User: What surface of the target does this nanobody cover?

Model: It covers a mostly helical face of an amino acid racemase from an unclassified Mesorhizobium, where alanines and a methionine lie among charged side chains. All structures and binding effects here are computed and would need testing at the bench.

User: These are the sequences, each numbered sequentially, without an antibody numbering scheme.

Target: MEAARGLEAAGAHGLVICTNTMHKLADDVQAAVSIPLIHIADATAHAVVEAGVKRPALLATRFTMEQDFYKGRLADKYGLQPVVPNQAGRDMVHRVIYDELCQGVVEDRSKAAYIAEVGRMRRDEKVDSVIMGCTEITMLIGQGDFDIPVFDTTRIHAEAAIEFALS

Starting nanobody: QVQLQESGGGLVQAGGSLRLSCAASGSISSDYYPGWYRQAPGKQREFVAISYDGYDYYAGSVKGRFTISRDNAKNTVYLQMNSLEPEDTAVYYCNVWDSSRDYWGQGTQVTVSA

The predicted pose of the binder on its target:
């Protein structure tokens, strides 16, 4: 809260929280300031809605996938139906991020596991798109691996912040 | 701990078939990503196939020729290799992997002659 108030007092016109995990505090931060907070989930939701899809698979850290602050915001504010992997899939997605991608390691078996989990989610959960909810995931998979839309939350959030700054 | 033992490798002429087996010494019901990998001399180990809850994924170089399967009653994972090519020559490794642990077999040699 103190840093957000300091930026407002310095004349900032908008605030950006750089990680999906830190967005859990979004309501507290927005309540502390009068300038708009550019929430990564809101920017991502706009991209999902604009693409005409509504059941995105959410691949992220365990915290982001399991807590309601991200999924709940997409559902409650935008009417989307975000879907996370089952527990085994969430464990796999999370561990690959921390034990491999954060260490700069990109493994073909981990790429294959991510693709297979999305395939299961398409078959069983009817997902129609993929949200890459962690920057490191872009090292492993991308739009070229899927025939459904893939949303890079880091790129989308950065683009939204730039558009706000230029408006 | 789970120990994995591959079998079924050998020498085969191009165009032939082999079926590899991977027997597990303990339950693999807790593993959800059984798979096959291979390593040719002087190369890094590369992905061949993975099985996940009825959804199977293959390296592009083997897709349509290789089939992964499992027999839960026997704790065994299989790789059916059809239309073999000399480029398939490698040591083939069985792997079972979950979010915490990674078990590898000792490997079985597959040699495809022209």
């Amino acid at each position: 809260m103190e840093a957000a108030r300091g930026l407002e007092a310095a004349g900032a016109h908008g605030l950006v929280i750089c990680t999906n995990t830190m967005h859990k505090l979004a309501d507290d931060v927005q309540a502390a300031v009068s300038i708009p907070l550019i929430h990564i989930a809101d920017a991502t939701a706009h991209a999902v809605v604009e693409a005409g899809v509504k059941r995105p698979a959410l691949l992220a850290t365990r915290f982001t996938m399991e807590q309601d602050f991200y999924k709940g915001r997409l559902a409650d504010k935008y009417g989307l139906q975000p879907v996370v992997p089952n527990q085994a899939g969430r464990d796999m997605v999370h561990r690959v991020i921390y034990d491999e991608l954060c260490q700069g390691v990109v493994e073909d078996r981990s790429k294959a596991a991510y693709i297979a989990e999305v395939g299961r989610m398409r078959r069983d959960e009817k997902v129609d798109s993929v949200i890459m909810g962690c920057t490191e995931i872009t090292m492993l998979i991308g739009q070229g691996d899927f025939d459904i839309p893939v949303f890079d939350t880091t790129r989308i959030h950065a683009e939204a912040a730039i558009e706000f700054a230029l408006s | 701990q789970v120990q994995l033992q591959e079998s079924g490798g050998g020498l085969v002429q191009a165009g032939g078939s082999l079926r590899l087996s991977c027997a597990a010494s303990g339950s693999i019901s807790s593993d959800y990503y059984p798979g096959w990998y291979r390593q040719a001399p002087g190369k890094q180990r590369e992905f061949v196939a993975i099985s996940y809850d009825g959804y199977d994924y293959y390296a592009g170089s083997v897709k349509g020729r290789f089939t992964i399967s499992r027999d839960n009653a026997k704790n065994t994972v299989y790789l059916q290799m059809n239309s073999l090519e000399p480029e398939d020559t490698a040591v083939y490794y069985c792997n079972v992997w979950d979010s915490s642990r990674d078990y590898w077999g000792q490997g079985t040699q597959v040699t495809v002659s022209a």

Each trial alters the template, the best design so far. Binder G54, in CDR2, only grazes target R123. What does G54→Q do?

Model: Predicted affinity is lower, and no reliable pose emerges. This turn may need glycine's flexibility or small size.

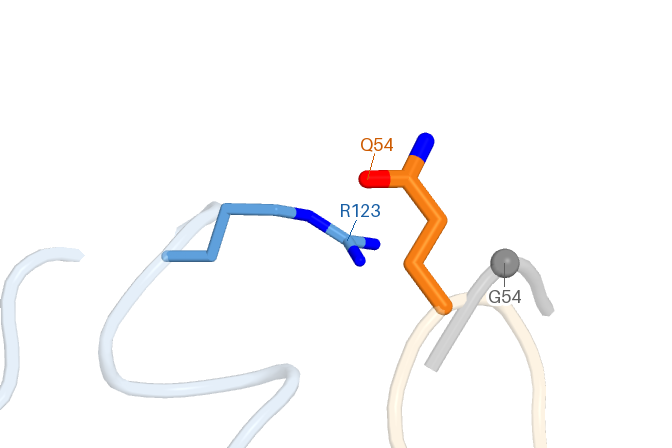
G54→Q near target R123, with old side chains gray, new ones orange and target residues blue. These views use one predicted model apiece and draw its polar contacts as dashes; the description keeps to bonds found in a majority of the models.

User: Y57, also in CDR2, rests against target A112 and I115. What about Y57→W?

Model: It is expected to reduce affinity. The binder's placement becomes uncertain, perhaps because the larger ring fits this spot poorly.

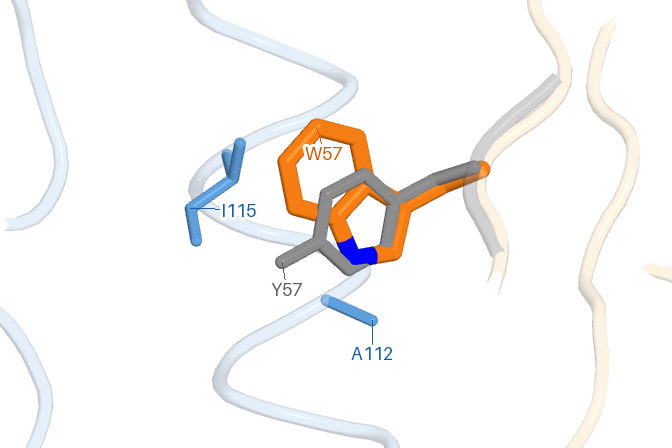
Y57→W, overlaid on the template's pose, with target A112 and I115.

User: Next is Y52→G/Y55→L/D102→K. The CDR2 tyrosines cover target E117 and R120, and A116 and G119, respectively; D102 in CDR3 forms a salt bridge with target R109.

Model: This is a predicted loss, with no dependable pose. Two rings disappear and a positive charge replaces an arginine's partner, but their effects cannot be separated.

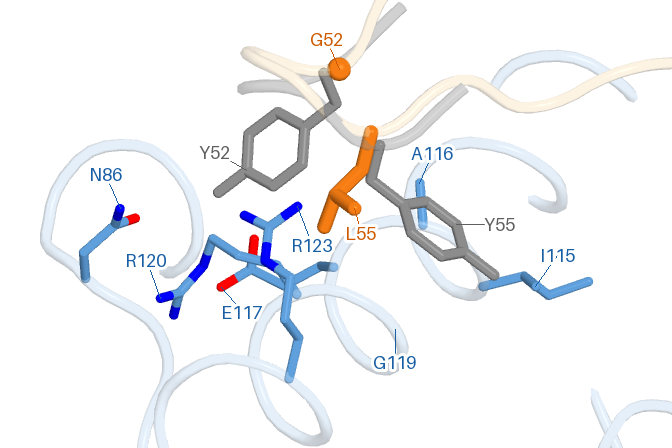
Y52→G/Y55→L, overlaid on the template's pose, near target A116, E117, G119 and R120.

User: And I50→L/Y52→L/S99→R? In CDR2, I50 touches target A112, beside Y52's contacts with E117 and R120. S99 in CDR3 meets target D91 and R95, with a backbone hydrogen bond to the latter.

Model: The variant is inferior by the score and has no convincing pose. Altered CDR2 packing or an arginine near target R95 could each contribute.

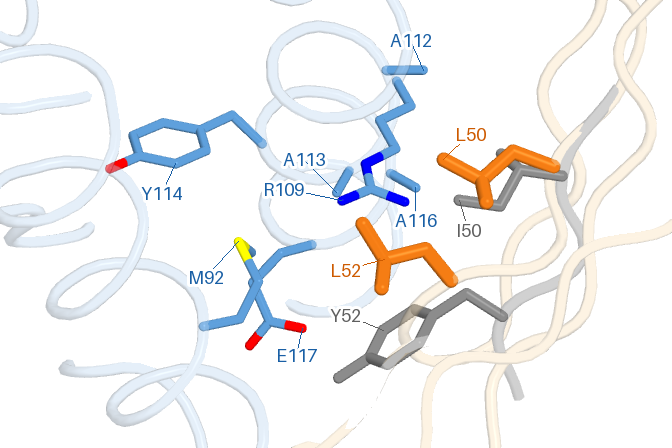
I50→L/Y52→L, overlaid on the template's pose, near target A112, A116 and E117.

User: How does Y33→L/S99→N/S100→A fare? Y33 in CDR1 lies on target M92 and A113, S99 meets D91 and R95, and S100 brushes R95.

Model: Predicted affinity is lower, with the pose unresolved. Leucine may cover target M92 less well than a ring, though no substitution is isolated.

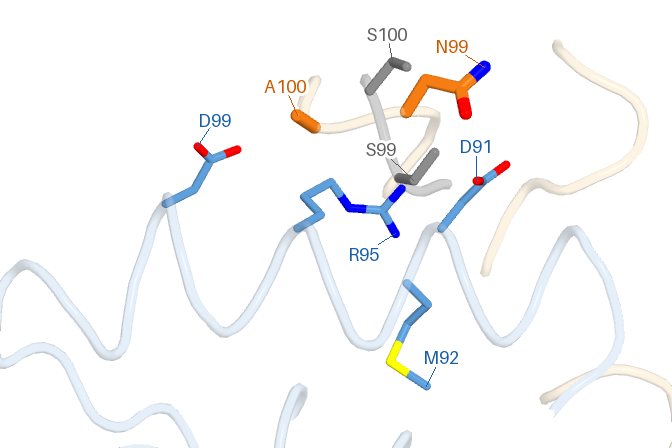
S99→N/S100→A near target D91, M92 and R95.

User: D98 in CDR3 makes only glancing contact with target R95. What follows from D98→R?

Model: A predicted loss, again without a trustworthy pose. Repulsion between the arginines is possible, but so faint a contact explains little.

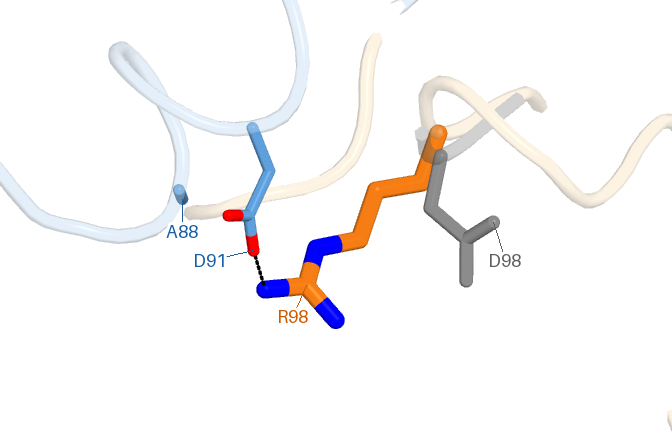
D98→R near target A88 and D91.

User: D53 in CDR2 has a salt bridge and a backbone hydrogen bond with target R123, and sits near target D124. What about D53→Q?

Model: Predicted affinity is much higher, and this becomes the template. Q53 gives up the salt bridge, keeps the backbone bond and lies against target R120. It probably helps by combining that packing with relief from D124's like charge.

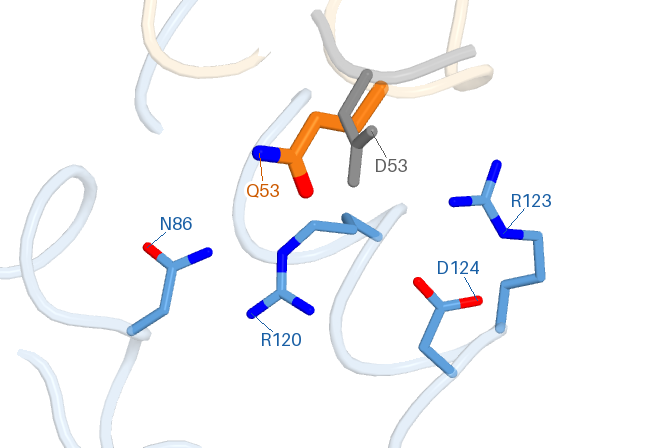
D53→Q among target N86, R120, R123 and D124.

User: On that template, what does D102→Q do to the binder's salt bridge with target R109?

Model: Predicted affinity is essentially unchanged, so D102 stays. Glutamine hydrogen-bonds to R109 and rests against it, apparently compensating for the charge pair. Other contacts shift: binder Q53, for example, gains a hydrogen bond to target N86 and loses its backbone bond to R123.

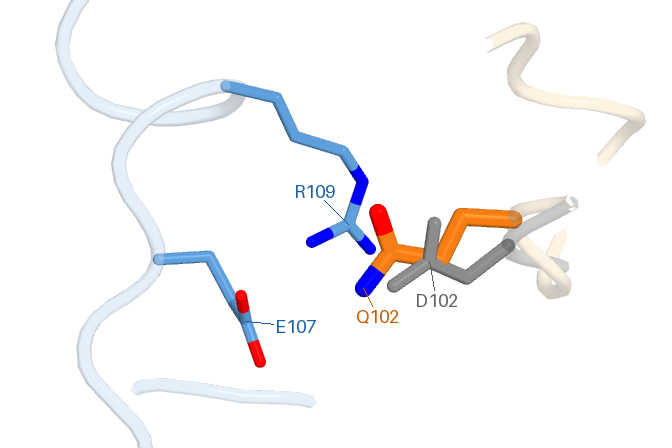
D102→Q near target E107 and R109, with the old binder overlaid on the new pose.

User: Binder Q53 contacts target R120 and R123. How about Q53→T?

Model: That is expected to reduce affinity sharply, and no reliable pose remains. Threonine is also neutral, so removing the charge is not enough; glutamine's longer, unbranched shape probably matters.

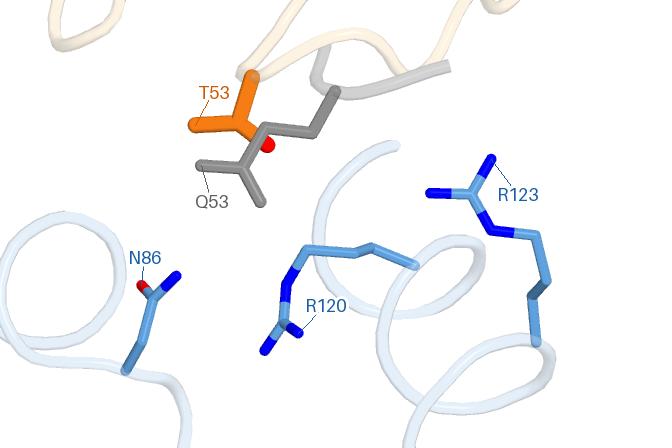
Q53→T near target N86, R120 and R123.

User: Consider D31→E/I50→L/Y52→I. D31 in CDR1 touches target A88, I50 now touches A112 and A113, and Y52 lies on E117 and R120.

Model: The predicted loss is large and the placement uncertain. Every variant lacking Y52 has fared worse, hinting that its ring matters, but each carries other substitutions.

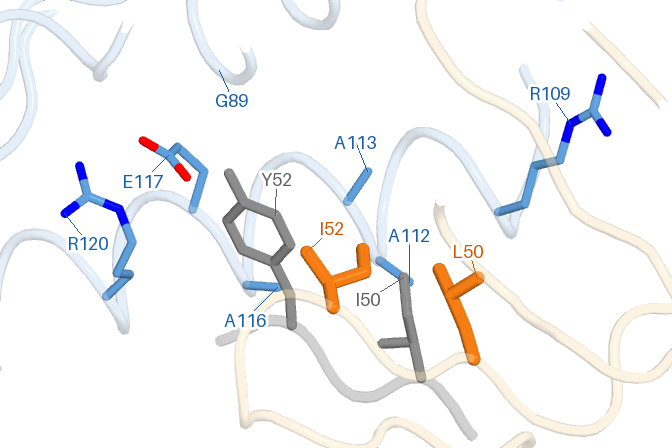
I50→L/Y52→I near target A112, A113, E117 and R120.

User: What about I50→V alone, against those two target alanines?

Model: It is inferior by the score. Valine reaches A112 but not A113, and binder Y57 loses A112, while N95 loses a hydrogen bond to target R109. New contacts, including binder R45's salt bridge with target D108, apparently cannot offset the thinner packing.

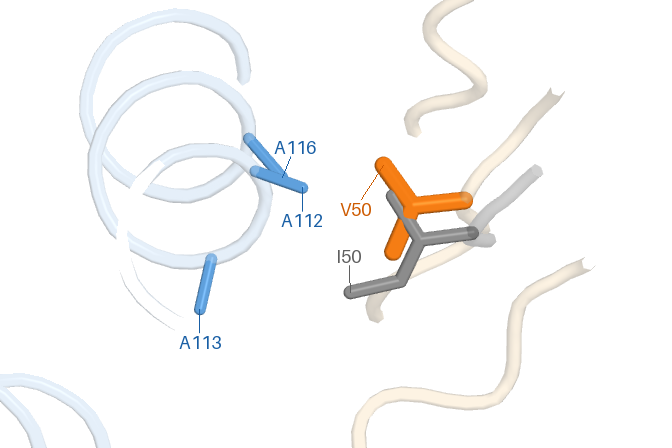
I50→V facing target A112, A113 and A116.

User: W97 in CDR3 sits against target M92, R109 and A113. What does W97→F do?

Model: It is expected to enhance affinity and is carried forward. Phenylalanine keeps those partners and adds target R95 and V96, suggesting that the smaller ring seats better. Binder Y33 gains a hydrogen bond to target E117, and R45 a salt bridge to E107, although the binder's N95 and S99 lose hydrogen bonds.

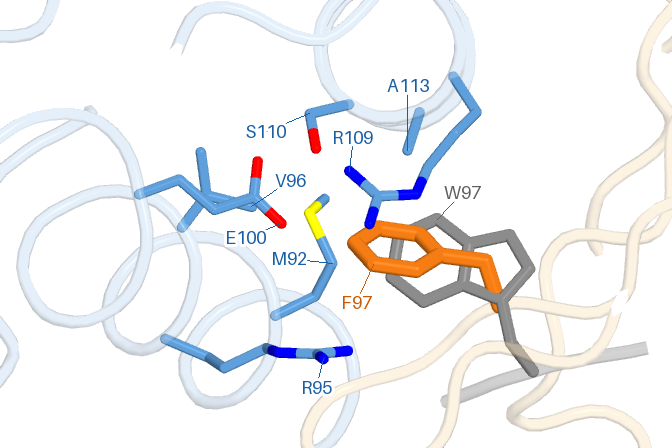
W97→F among target M92, R95, V96, R109 and A113.

User: Then comes Y32→D/Y33→F/S100→R. Y32 has no persistent target contact, Y33 covers target M92 and A113 and bonds to E117, and S100 skims R95.

Model: A predicted gain, so all three enter the template. F33 keeps the packing without the hydrogen bond, D32 makes no lasting contact, and R100 still only skims target R95. Binder I50 also loses a contact with target A116. These contacts do not explain the gain, and no single substitution can be credited.

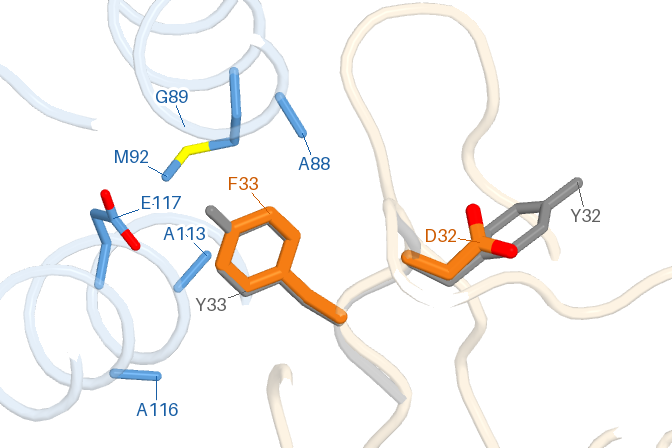
Y32→D/Y33→F near target M92, A113 and E117.

User: Binder I50 still rests on target A112 and A113. What about I50→E?

Model: Predicted affinity is far lower, with no credible pose. A carboxylate pressed against alanines would probably shed water without finding a polar partner.

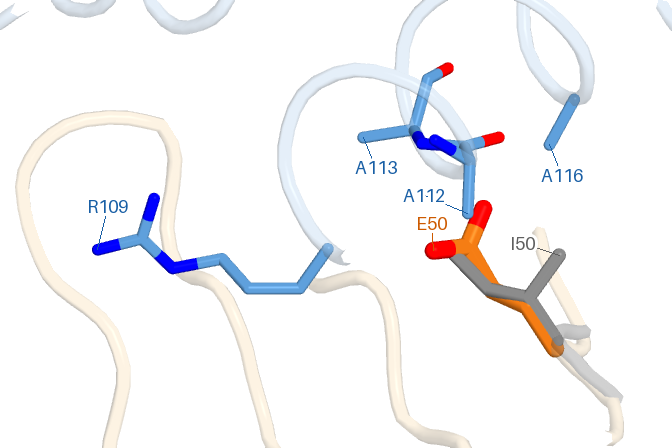
I50→E, overlaid on the template's pose, by target A112, A113 and A116.

User: Binder N95, at the base of CDR3, leans on target R109. And N95→V?

Model: It is markedly inferior by the score. Valine makes no sustained target contact, and framework R45 loses its salt bridges to target E107 and D108. Asparagine may help position this charged edge of the interface.

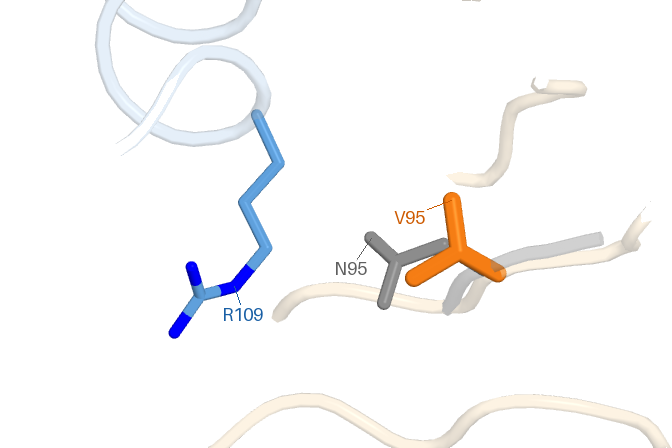
N95→V beside target R109.

User: Binder F33 lies on target M92 and A113. What does F33→R give?

Model: The two are about level by the score, so F33 stays. Arginine keeps both contacts, adding a salt bridge to target E117 and a hydrogen bond to A88's backbone. The cost of partly burying a charge may cancel those additions.

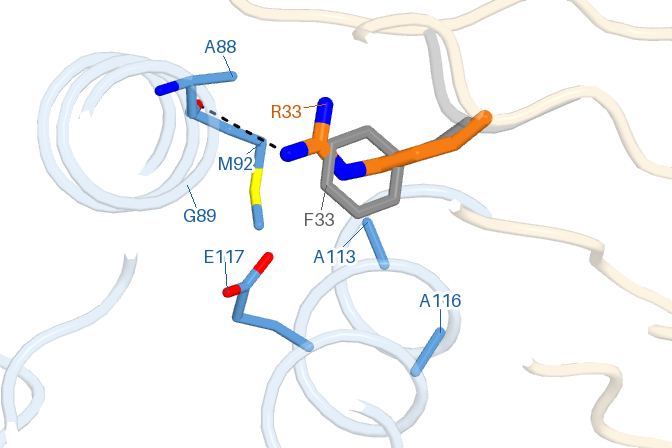
F33→R among target A88, M92, A113 and E117.

User: Which design is best overall?

Model: The one carrying Y32→D/Y33→F/D53→Q/W97→F/S100→R. Its predicted affinity is far higher than the starting nanobody's, and its interface is modelled with confidence.

Final nanobody: QVQLQESGGGLVQAGGSLRLSCAASGSISSDDFPGWYRQAPGKQREFVAISYQGYDYYAGSVKGRFTISRDNAKNTVYLQMNSLEPEDTAVYYCNVFDSRRDYWGQGTQVTVSA

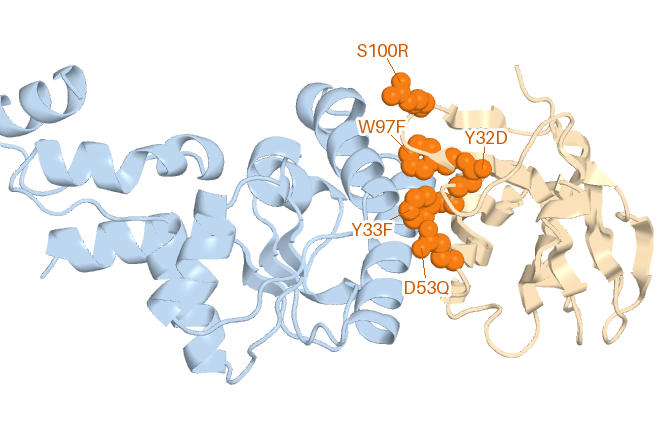
The final complex, with the target pale blue, the binder pale orange and side chains that differ from the start as orange spheres.

User: What does this target want from a binder?

Model: The predictions favor nonpolar packing at the center: binder F97 against target M92, V96 and A113, and I50 against A112 and A113. Position 33 covers M92 with either a ring or arginine's long chain. Binder Y52, Y55 and Y57 line the helix from target I115 to R120, though only Y57 is tested alone.

At the edges, they favor a long, neutral Q53 by target R120 and R123, with G54 beside it. Target R109 suits asparagine at binder position 95 and either aspartate or glutamine at 102, while binder R45 pairs with target E107 and D108.

They disfavor valine or glutamate at binder position 50, aspartate or threonine at 53, glutamine at 54, tryptophan at 57 or 97, valine at 95 and arginine at 98. Extra salt bridges alone do not guarantee a predicted gain.